The target is phosphopantetheine adenylyltransferase, with this sequence: MTTALYPGSFDPVTYGHLDVIGRAAGVFERVVVALLANPRKAPLLDAGERLATLREAIDETLGEAARGIEVATFEGLTVEAARRCGAHFIVRGLRAVSDFESEMQIAHTNRKLAPEVDTIFFMTALEHAYLSSTLVKEIAAFGGDVRGMVPPAVMRRLGPRAPVG

The starting design is an 80-residue minibinder: MSKEEIAEVFLRRLRNILEIFRRKGLTKKNLKGYKITDKGLIMAFESEDLRIIIVISPDKGRKLSEEVKEEIREIIREYR

Structure prediction before any mutation:
Amino acid sequence: MTTALYPGSFDPVTYGHLDVIGRAAGVFERVVVALLANPRKAPLLDAGERLATLREAIDETLGEAARGIEVATFEGLTVEAARRCGAHFIVRGLRAVSDFESEMQIAHTNRKLAPEVDTIFFMTALEHAYLSSTLVKEIAAFGGDVRGMVPPAVMRRLGPRAPVG
Amino acid sequence: MSKEEIAEVFLRRLRNILEIFRRKGLTKKNLKGYKITDKGLIMAFESEDLRIIIVISPDKGRKLSEEVKEEIREIIREYR
């Protein structure tokens, strides 16, 4: 049984996240999508809503591949979440090569903390390379259209909001 | 994207990743394996303090080809 952990805040979940989840689900028998709390941020959605949105987005977007995907919340270190769910691999997405240096440092630190846990990176060629939750929130805050960036489950939770601009 | 455009992106990303590794002191000895196909690029790196797999694939769809998936699974089995 191969299990991978995909950690993130998913605030909101984007097609970039779903791309990584789908690729991981094709390789690992079990994928745990781990919603990590960030007490320093005011999230767009509360934790219960983020879990529900993530579950819906996975089911709507990934179809049959969704059967091997679990969604859960965790607090604390990523490696502790990996240990608790029996994952020997942490999955990360790379949006651009420039992100890789910082991701290498994180992977190095995680391995020092938990030598039994390795990291696998999935990088798309182009289509989702620039997509992030931060960018989605910035575009939405200026009244921009994010429908091509986030799944319908996210759009249902954003609701009608006055454009900023 | 055309096959030529996809190949150019793969080569550019490979070159940039290898340059980052050189700056970090990793050499060809740390590259434990790689596979380059028209459906994906897979690299496995290992040093005393780091063990990672990097997968670069076309930006179309959320599925890896069966060939690429099997290569990754093979590496994962060796790491276990």

All structures and outcomes here are computed predictions, not measurements, and real binding may differ.

We begin by changing Asn16 to Glu in the binder's first helix, and this mutant ranks higher than the starting design. Both side chains rest against the target's Val97, while the binder's Arg13 loses a hydrogen bond to the backbone of target Thr124. The contacts don't explain the gain. This mutant becomes the parent sequence, the one we build on and compare against.

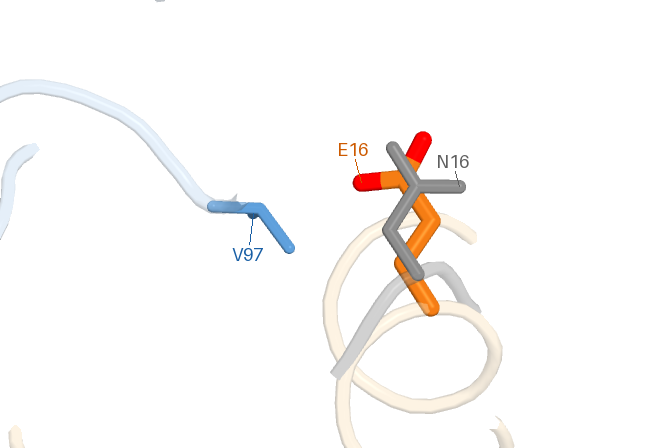
Asn16 to Glu beside target Val97, with the old side chain gray, the new one orange and the target blue. Dashes in these pictures mark polar contacts in a single prediction; only those that persist from model to model count as bonds in the text.

Next comes Arg51 to Glu, in the binder's third strand, which ranks far lower. Arg51 forms a salt bridge with the target's Asp118 and lies against the target's Arg111, despite their like charges. With Glu, the binder has no reliably predicted position. A likely reason is that attraction to Asp118 turns into repulsion. We keep Arg51.

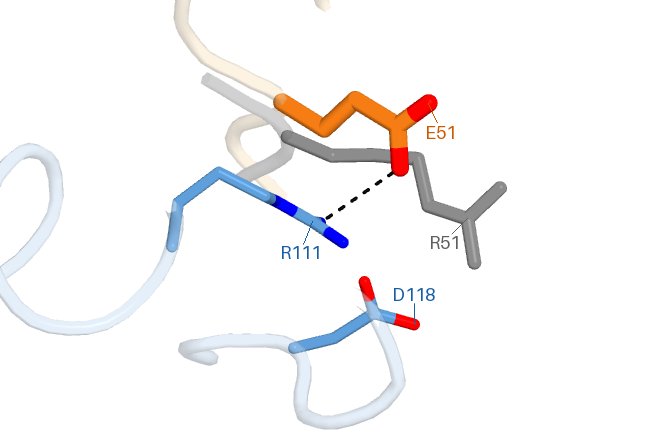
Arg51 to Glu, with target Arg111 and Asp118.

Pairing Arg51 to Asn with Arg62 to Gly is predicted to be very harmful. Again, the complex has no dependable arrangement. Asn is short and neutral, so it cannot make the salt bridge to target Asp118. The binder's Arg62 only grazes the target, though Gly could loosen its loop, so we can't divide the blame. Neither substitution stays.

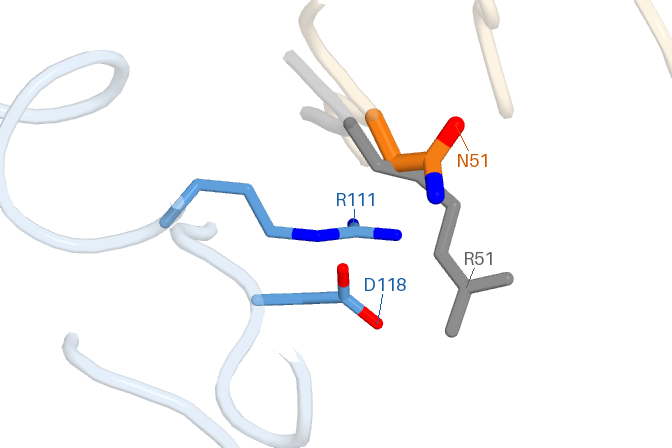
Arg51 to Asn, with target Arg111 and Asp118.

Now we combine Ile72 to Val, in the second helix, with Arg80 to Gln, at the binder's tail. This mutant outperforms the parent sequence in silico. The smaller Val preserves the hydrophobic contact with target Val27, and Gln settles against target Thr2, which Arg only brushes. Either could be responsible, and both join the parent sequence.

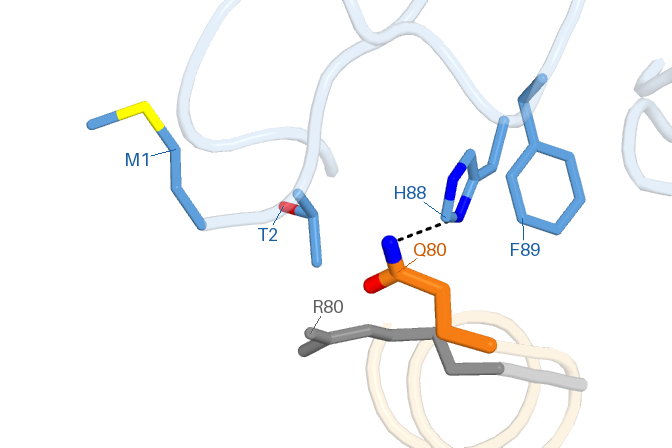
Arg80 to Gln, with target Met1, Thr2, His88 and Phe89.

Pro58 to Phe, in the loop after the third strand, ranks worse. Pro lightly touches the target's Ala125 and Leu126, whereas Phe finds no lasting partner. Some contacts appear elsewhere, but the binder's Val9, Phe10 and Arg13 all let go of Ala125. Proline's rigidity may help shape this loop, and we retain it.

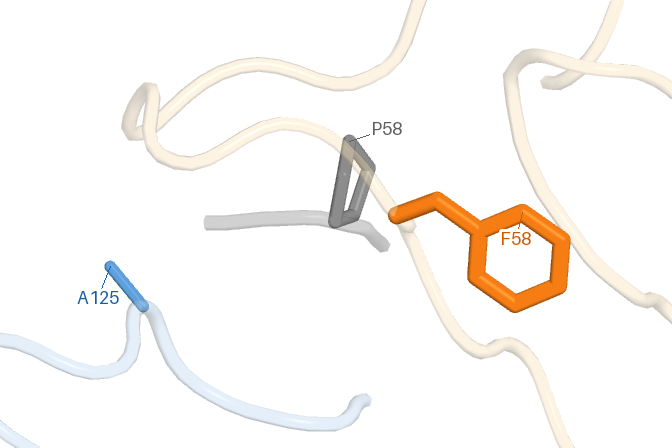
Pro58 to Phe, with target Ala125.

Back in the second helix, Val72 to Phe is predicted to destabilize the complex severely. Val sits against target Val27, but Phe makes no consistent contact, and the binder's first helix again loses target Ala125. Since Ile and Val are both accommodated here, the aromatic ring is probably too bulky. Val72 stays.

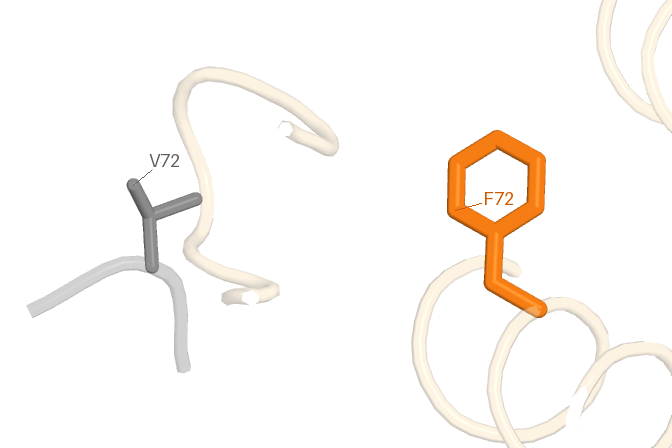
Val72 to Phe, with the parent binder overlaid on the mutant's pose.

The mutant carrying Arg73 to Ile and Tyr79 to Asn ranks much lower. The binder's Arg73 hydrogen-bonds to the backbone of target Gly26 and leans on Val27 next door, while its Tyr79 meets target Phe89. Neither replacement holds a contact. Ile has no side-chain hydrogen-bond donor and Asn has no aromatic face, so either loss could matter. We drop both.

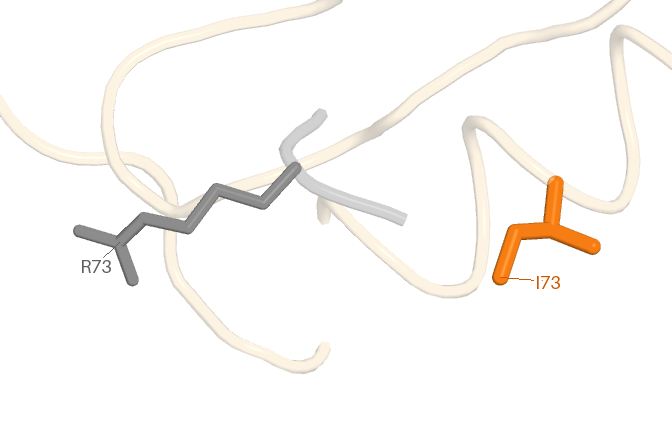
Arg73 to Ile, with the parent binder superimposed on the new pose.

Then we take Ile17 to Val, in the first helix, with Ile53 to Trp, in the third strand, and the pair is predicted to be helpful. Trp preserves the backbone hydrogen bonds to target Thr119 and Phe121, and the packing against target Phe89 and Ile120. It also reaches target Asp118 with a hydrogen bond, something its ring NH allows and an Ile side chain cannot offer. Residue 17 trades target Phe100 for Met123.

The whole binder shifts as well. Its first helix releases target Ala125, its Glu46 gains a salt bridge with target Arg111, and its Asp49 gains a backbone hydrogen bond to target His108. This mutant alone cannot separate the two substitutions, and both enter the parent sequence.

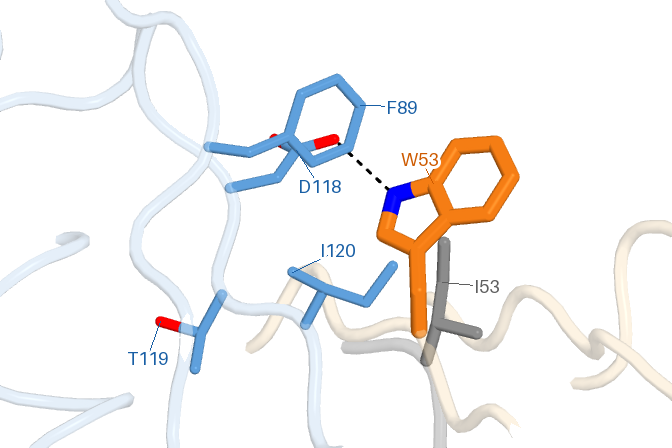
Ile53 to Trp, with target Phe89, Asp118, Thr119 and Ile120.

At that same strand position, Trp53 to Asn ranks far worse. The backbone hydrogen bonds survive, as does contact with target Ile120, but Asn reaches neither Phe89 nor Asp118 on the target. Strand pairing alone seems insufficient without a sizable hydrophobic side chain over this patch. We keep Trp.

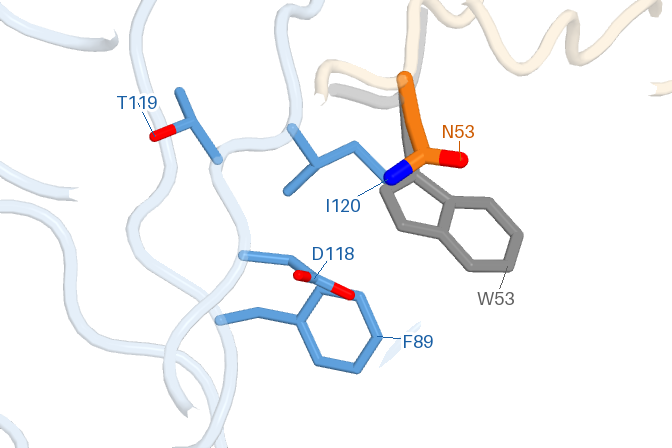
Trp53 to Asn, with target Phe89, Asp118, Thr119 and Ile120.

Lys24 to Arg together with Trp53 to Ile underperforms in silico. The binder's Lys24 has a salt bridge with target Glu101, while Arg instead meets target Met104 and hydrogen-bonds to Gln105. Ile still covers target Phe89 and Ile120 but misses Asp118. The binder also shifts, losing its Glu46 salt bridge and Asp49 hydrogen bond. That casts suspicion on removing Trp, although two things change at once. Neither is adopted.

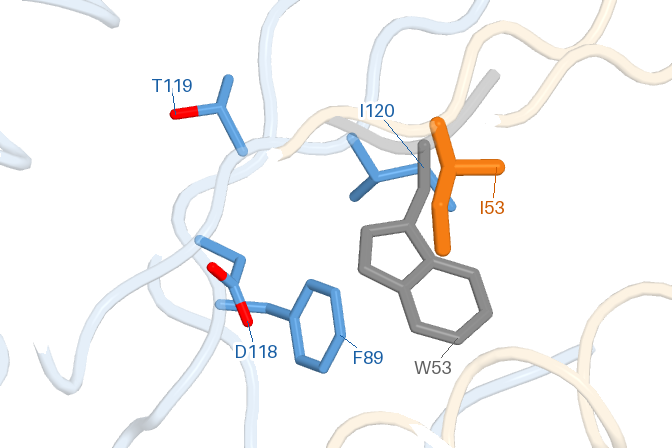
Trp53 to Ile, with target Phe89, Asp118, Thr119 and Ile120.

Near the start of the third strand, Glu48 to Ile plus Leu50 to Gly is predicted to be strongly harmful. The binder's Glu48 only skims target Arg111, but its Leu50 nestles against Met104, Ala107 and His108 on a target helix. Neither new residue stays in contact, the binder moves, and its Arg51 stops packing against target Asp118. Losing Leu as a hydrophobic anchor is the likelier cause, though it isn't tested alone. The parent sequence stands.

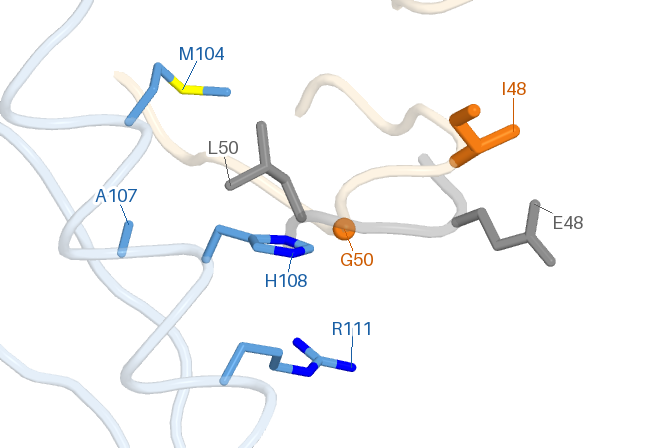
Leu50 to Gly and Glu48 to Ile, with target Met104, Ala107, His108 and Arg111.

On its own, Lys24 to Arg is predicted to be harmless, ranking about level with the parent sequence. Both long, positive side chains lie against target Glu101 and form the salt bridge. This suggests that the earlier decline, when this substitution accompanies Trp53 to Ile, comes mainly from losing Trp. With nothing gained, Lys24 remains.

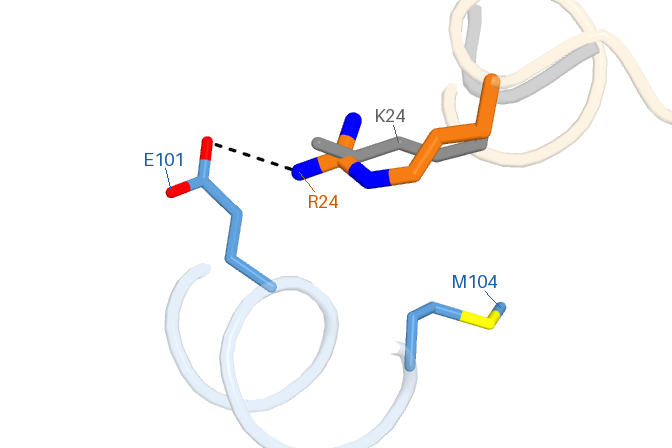
Lys24 to Arg, with target Glu101 and Met104.

With Arg13 to Asn in the first helix and Asp59 to Pro in a loop, the mutant ranks lower. Asn still touches target Met123, and Pro still touches target Ala125. But Pro cannot replace the salt bridge from Asp59 to target Arg23, and the neighboring bridge from binder Lys60 to target Glu127 disappears too. Those lost charge pairs may outweigh the packing gained elsewhere. We set both substitutions aside.

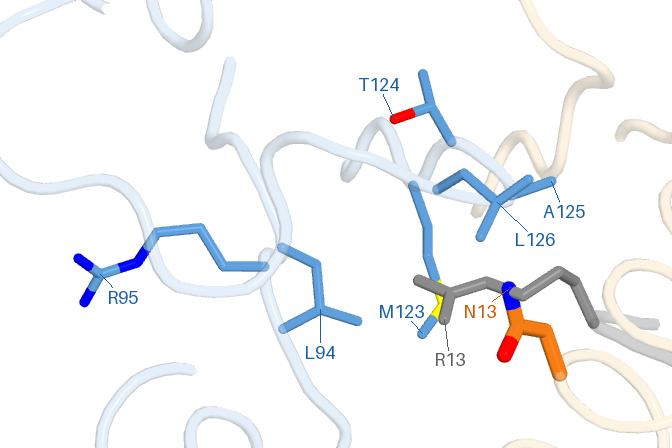
Arg13 to Asn, with target Leu94, Arg95 and Met123 through Leu126.

Combining Arg51 to Ile and Trp53 to Ile ranks much worse, and neither is kept. The prediction cannot place this binder with confidence. In the parent sequence both side chains engage target Asp118, through a salt bridge and a hydrogen bond, and Ile can supply neither. Because other designs with Ile53 do dock, losing Arg51 probably accounts for much of the damage.

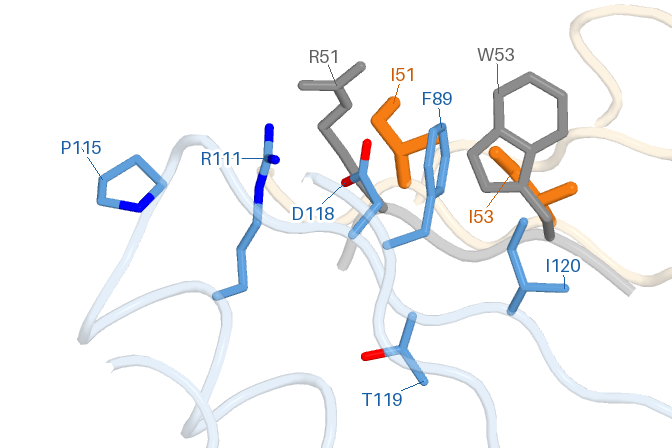
Trp53 to Ile and Arg51 to Ile, with target residues including Phe89, Arg111, Asp118 and Ile120.

Glu48 to Tyr with Ile54 to Thr is predicted to destabilize the complex. Residue 48 remains on the fringe of target Arg111 either way. The binder's Ile54 presses against target Phe121 and Met123, while Thr scarcely reaches Phe121, and binder Ile20 also loses target Val97. A smaller, more polar residue plausibly suits this hydrophobic patch less well, though Tyr may contribute. We keep neither.

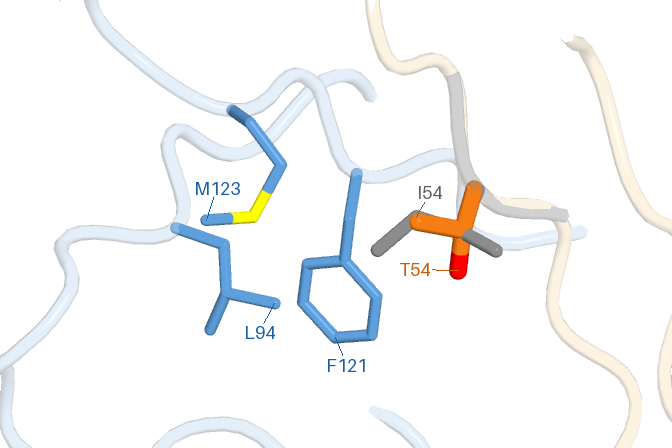
Ile54 to Thr, with target Leu94, Phe121 and Met123.

The mutant with Trp53 to Ser and Asp59 to Tyr underperforms by a wide margin in silico and is discarded. No trustworthy arrangement emerges, so we reason from the parent's contacts. Ser is probably too small to span target Phe89, Asp118 and Ile120, and Tyr lacks the charge to pair with target Arg23. Both ends of the strand may therefore lose support.

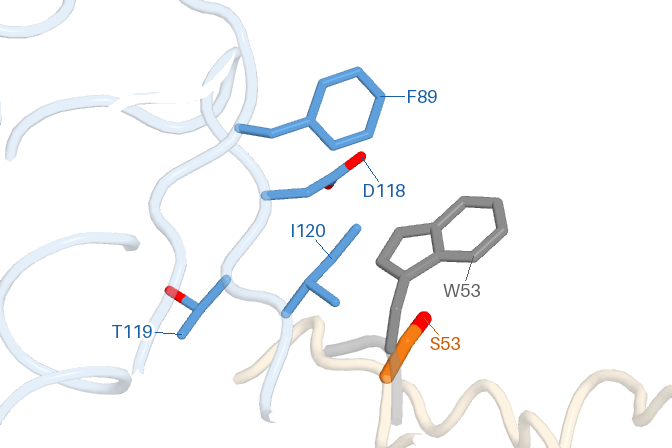
Trp53 to Ser, with target Phe89, Asp118, Thr119 and Ile120.

When Arg51 to Gly accompanies Ile52 to Tyr, the design ranks far lower. Gly hardly touches target Arg111 and Asp118, and the salt bridge is gone. The binder's Ile52 contacts target Met104 and Phe121, but Tyr holds only Met104. The links from binder Glu46 and Asp49 to the target also break. This fits the other Arg51 replacements, although the bulkier Tyr may add to the cost. Neither carries forward.

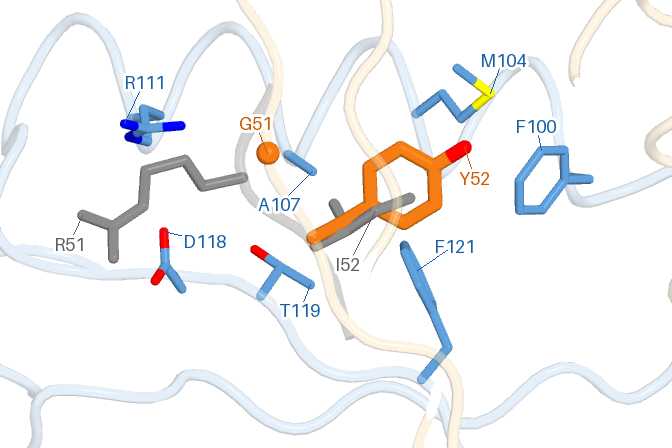
Ile52 to Tyr and Arg51 to Gly, with target residues including Met104, Arg111, Asp118 and Phe121.

Asp59 to Pro by itself is predicted to be harmful. The salt bridge with target Arg23 dwindles to a glancing contact, packing against target Ala125 is lost, and binder Lys60 again parts from target Glu127. A hydrogen bond gained between binder Ser57 and target Arg23 apparently doesn't compensate. So Pro59 lowers the ranking even without Arg13 to Asn, and Asp stays.

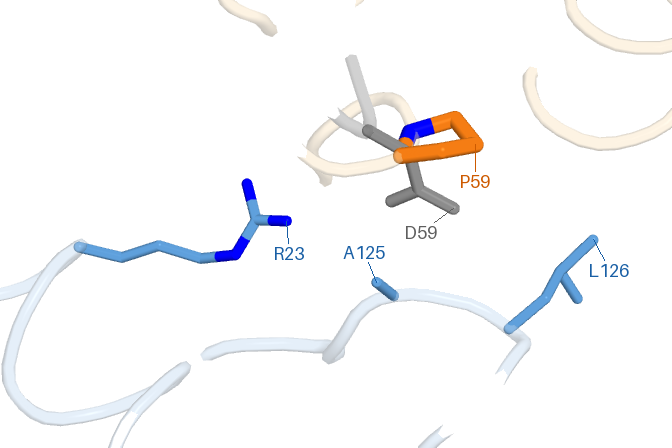
Asp59 to Pro, with target Arg23, Ala125 and Leu126.

The best design overall carries Asn16 to Glu, Ile17 to Val, Ile53 to Trp, Ile72 to Val and Arg80 to Gln. It ranks far higher than the start, and its interface is predicted with confidence.

Here is its sequence: MSKEEIAEVFLRRLREVLEIFRRKGLTKKNLKGYKITDKGLIMAFESEDLRIWIVISPDKGRKLSEEVKEEVREIIREYQ

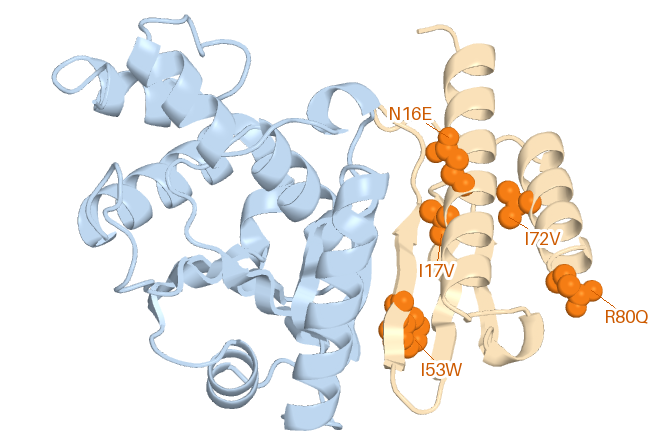
The whole final complex, with the target pale blue, the binder pale orange and side chains that differ from the start as orange spheres.

So what does this target want from a binder? The predictions favor a strand whose backbone, at positions 53 and 55, pairs with target Thr119, Phe121 and Met123. On that strand they favor Arg51 for a salt bridge to target Asp118, and Trp53 to hydrogen-bond to the same residue while covering target Phe89 and Ile120. Aliphatic side chains at binder positions 50, 52, 54 and 55 supply the surrounding packing, joined by Val17, Ile20 and Phe21 from the first helix.

Around this core, the favored design matches charges: Lys or Arg at 24 for target Glu101, Glu46 for target Arg111, Asp59 for target Arg23, and Lys60 for target Glu127. The predictions argue against replacing Arg51, shrinking Trp53 or putting Pro at 59 and, from paired substitutions only, against trimming Leu50 or Ile54 or replacing Arg73 and Tyr79 together. They also disfavor Phe at 58 or 72, where the larger side chain finds no steady partner on the target.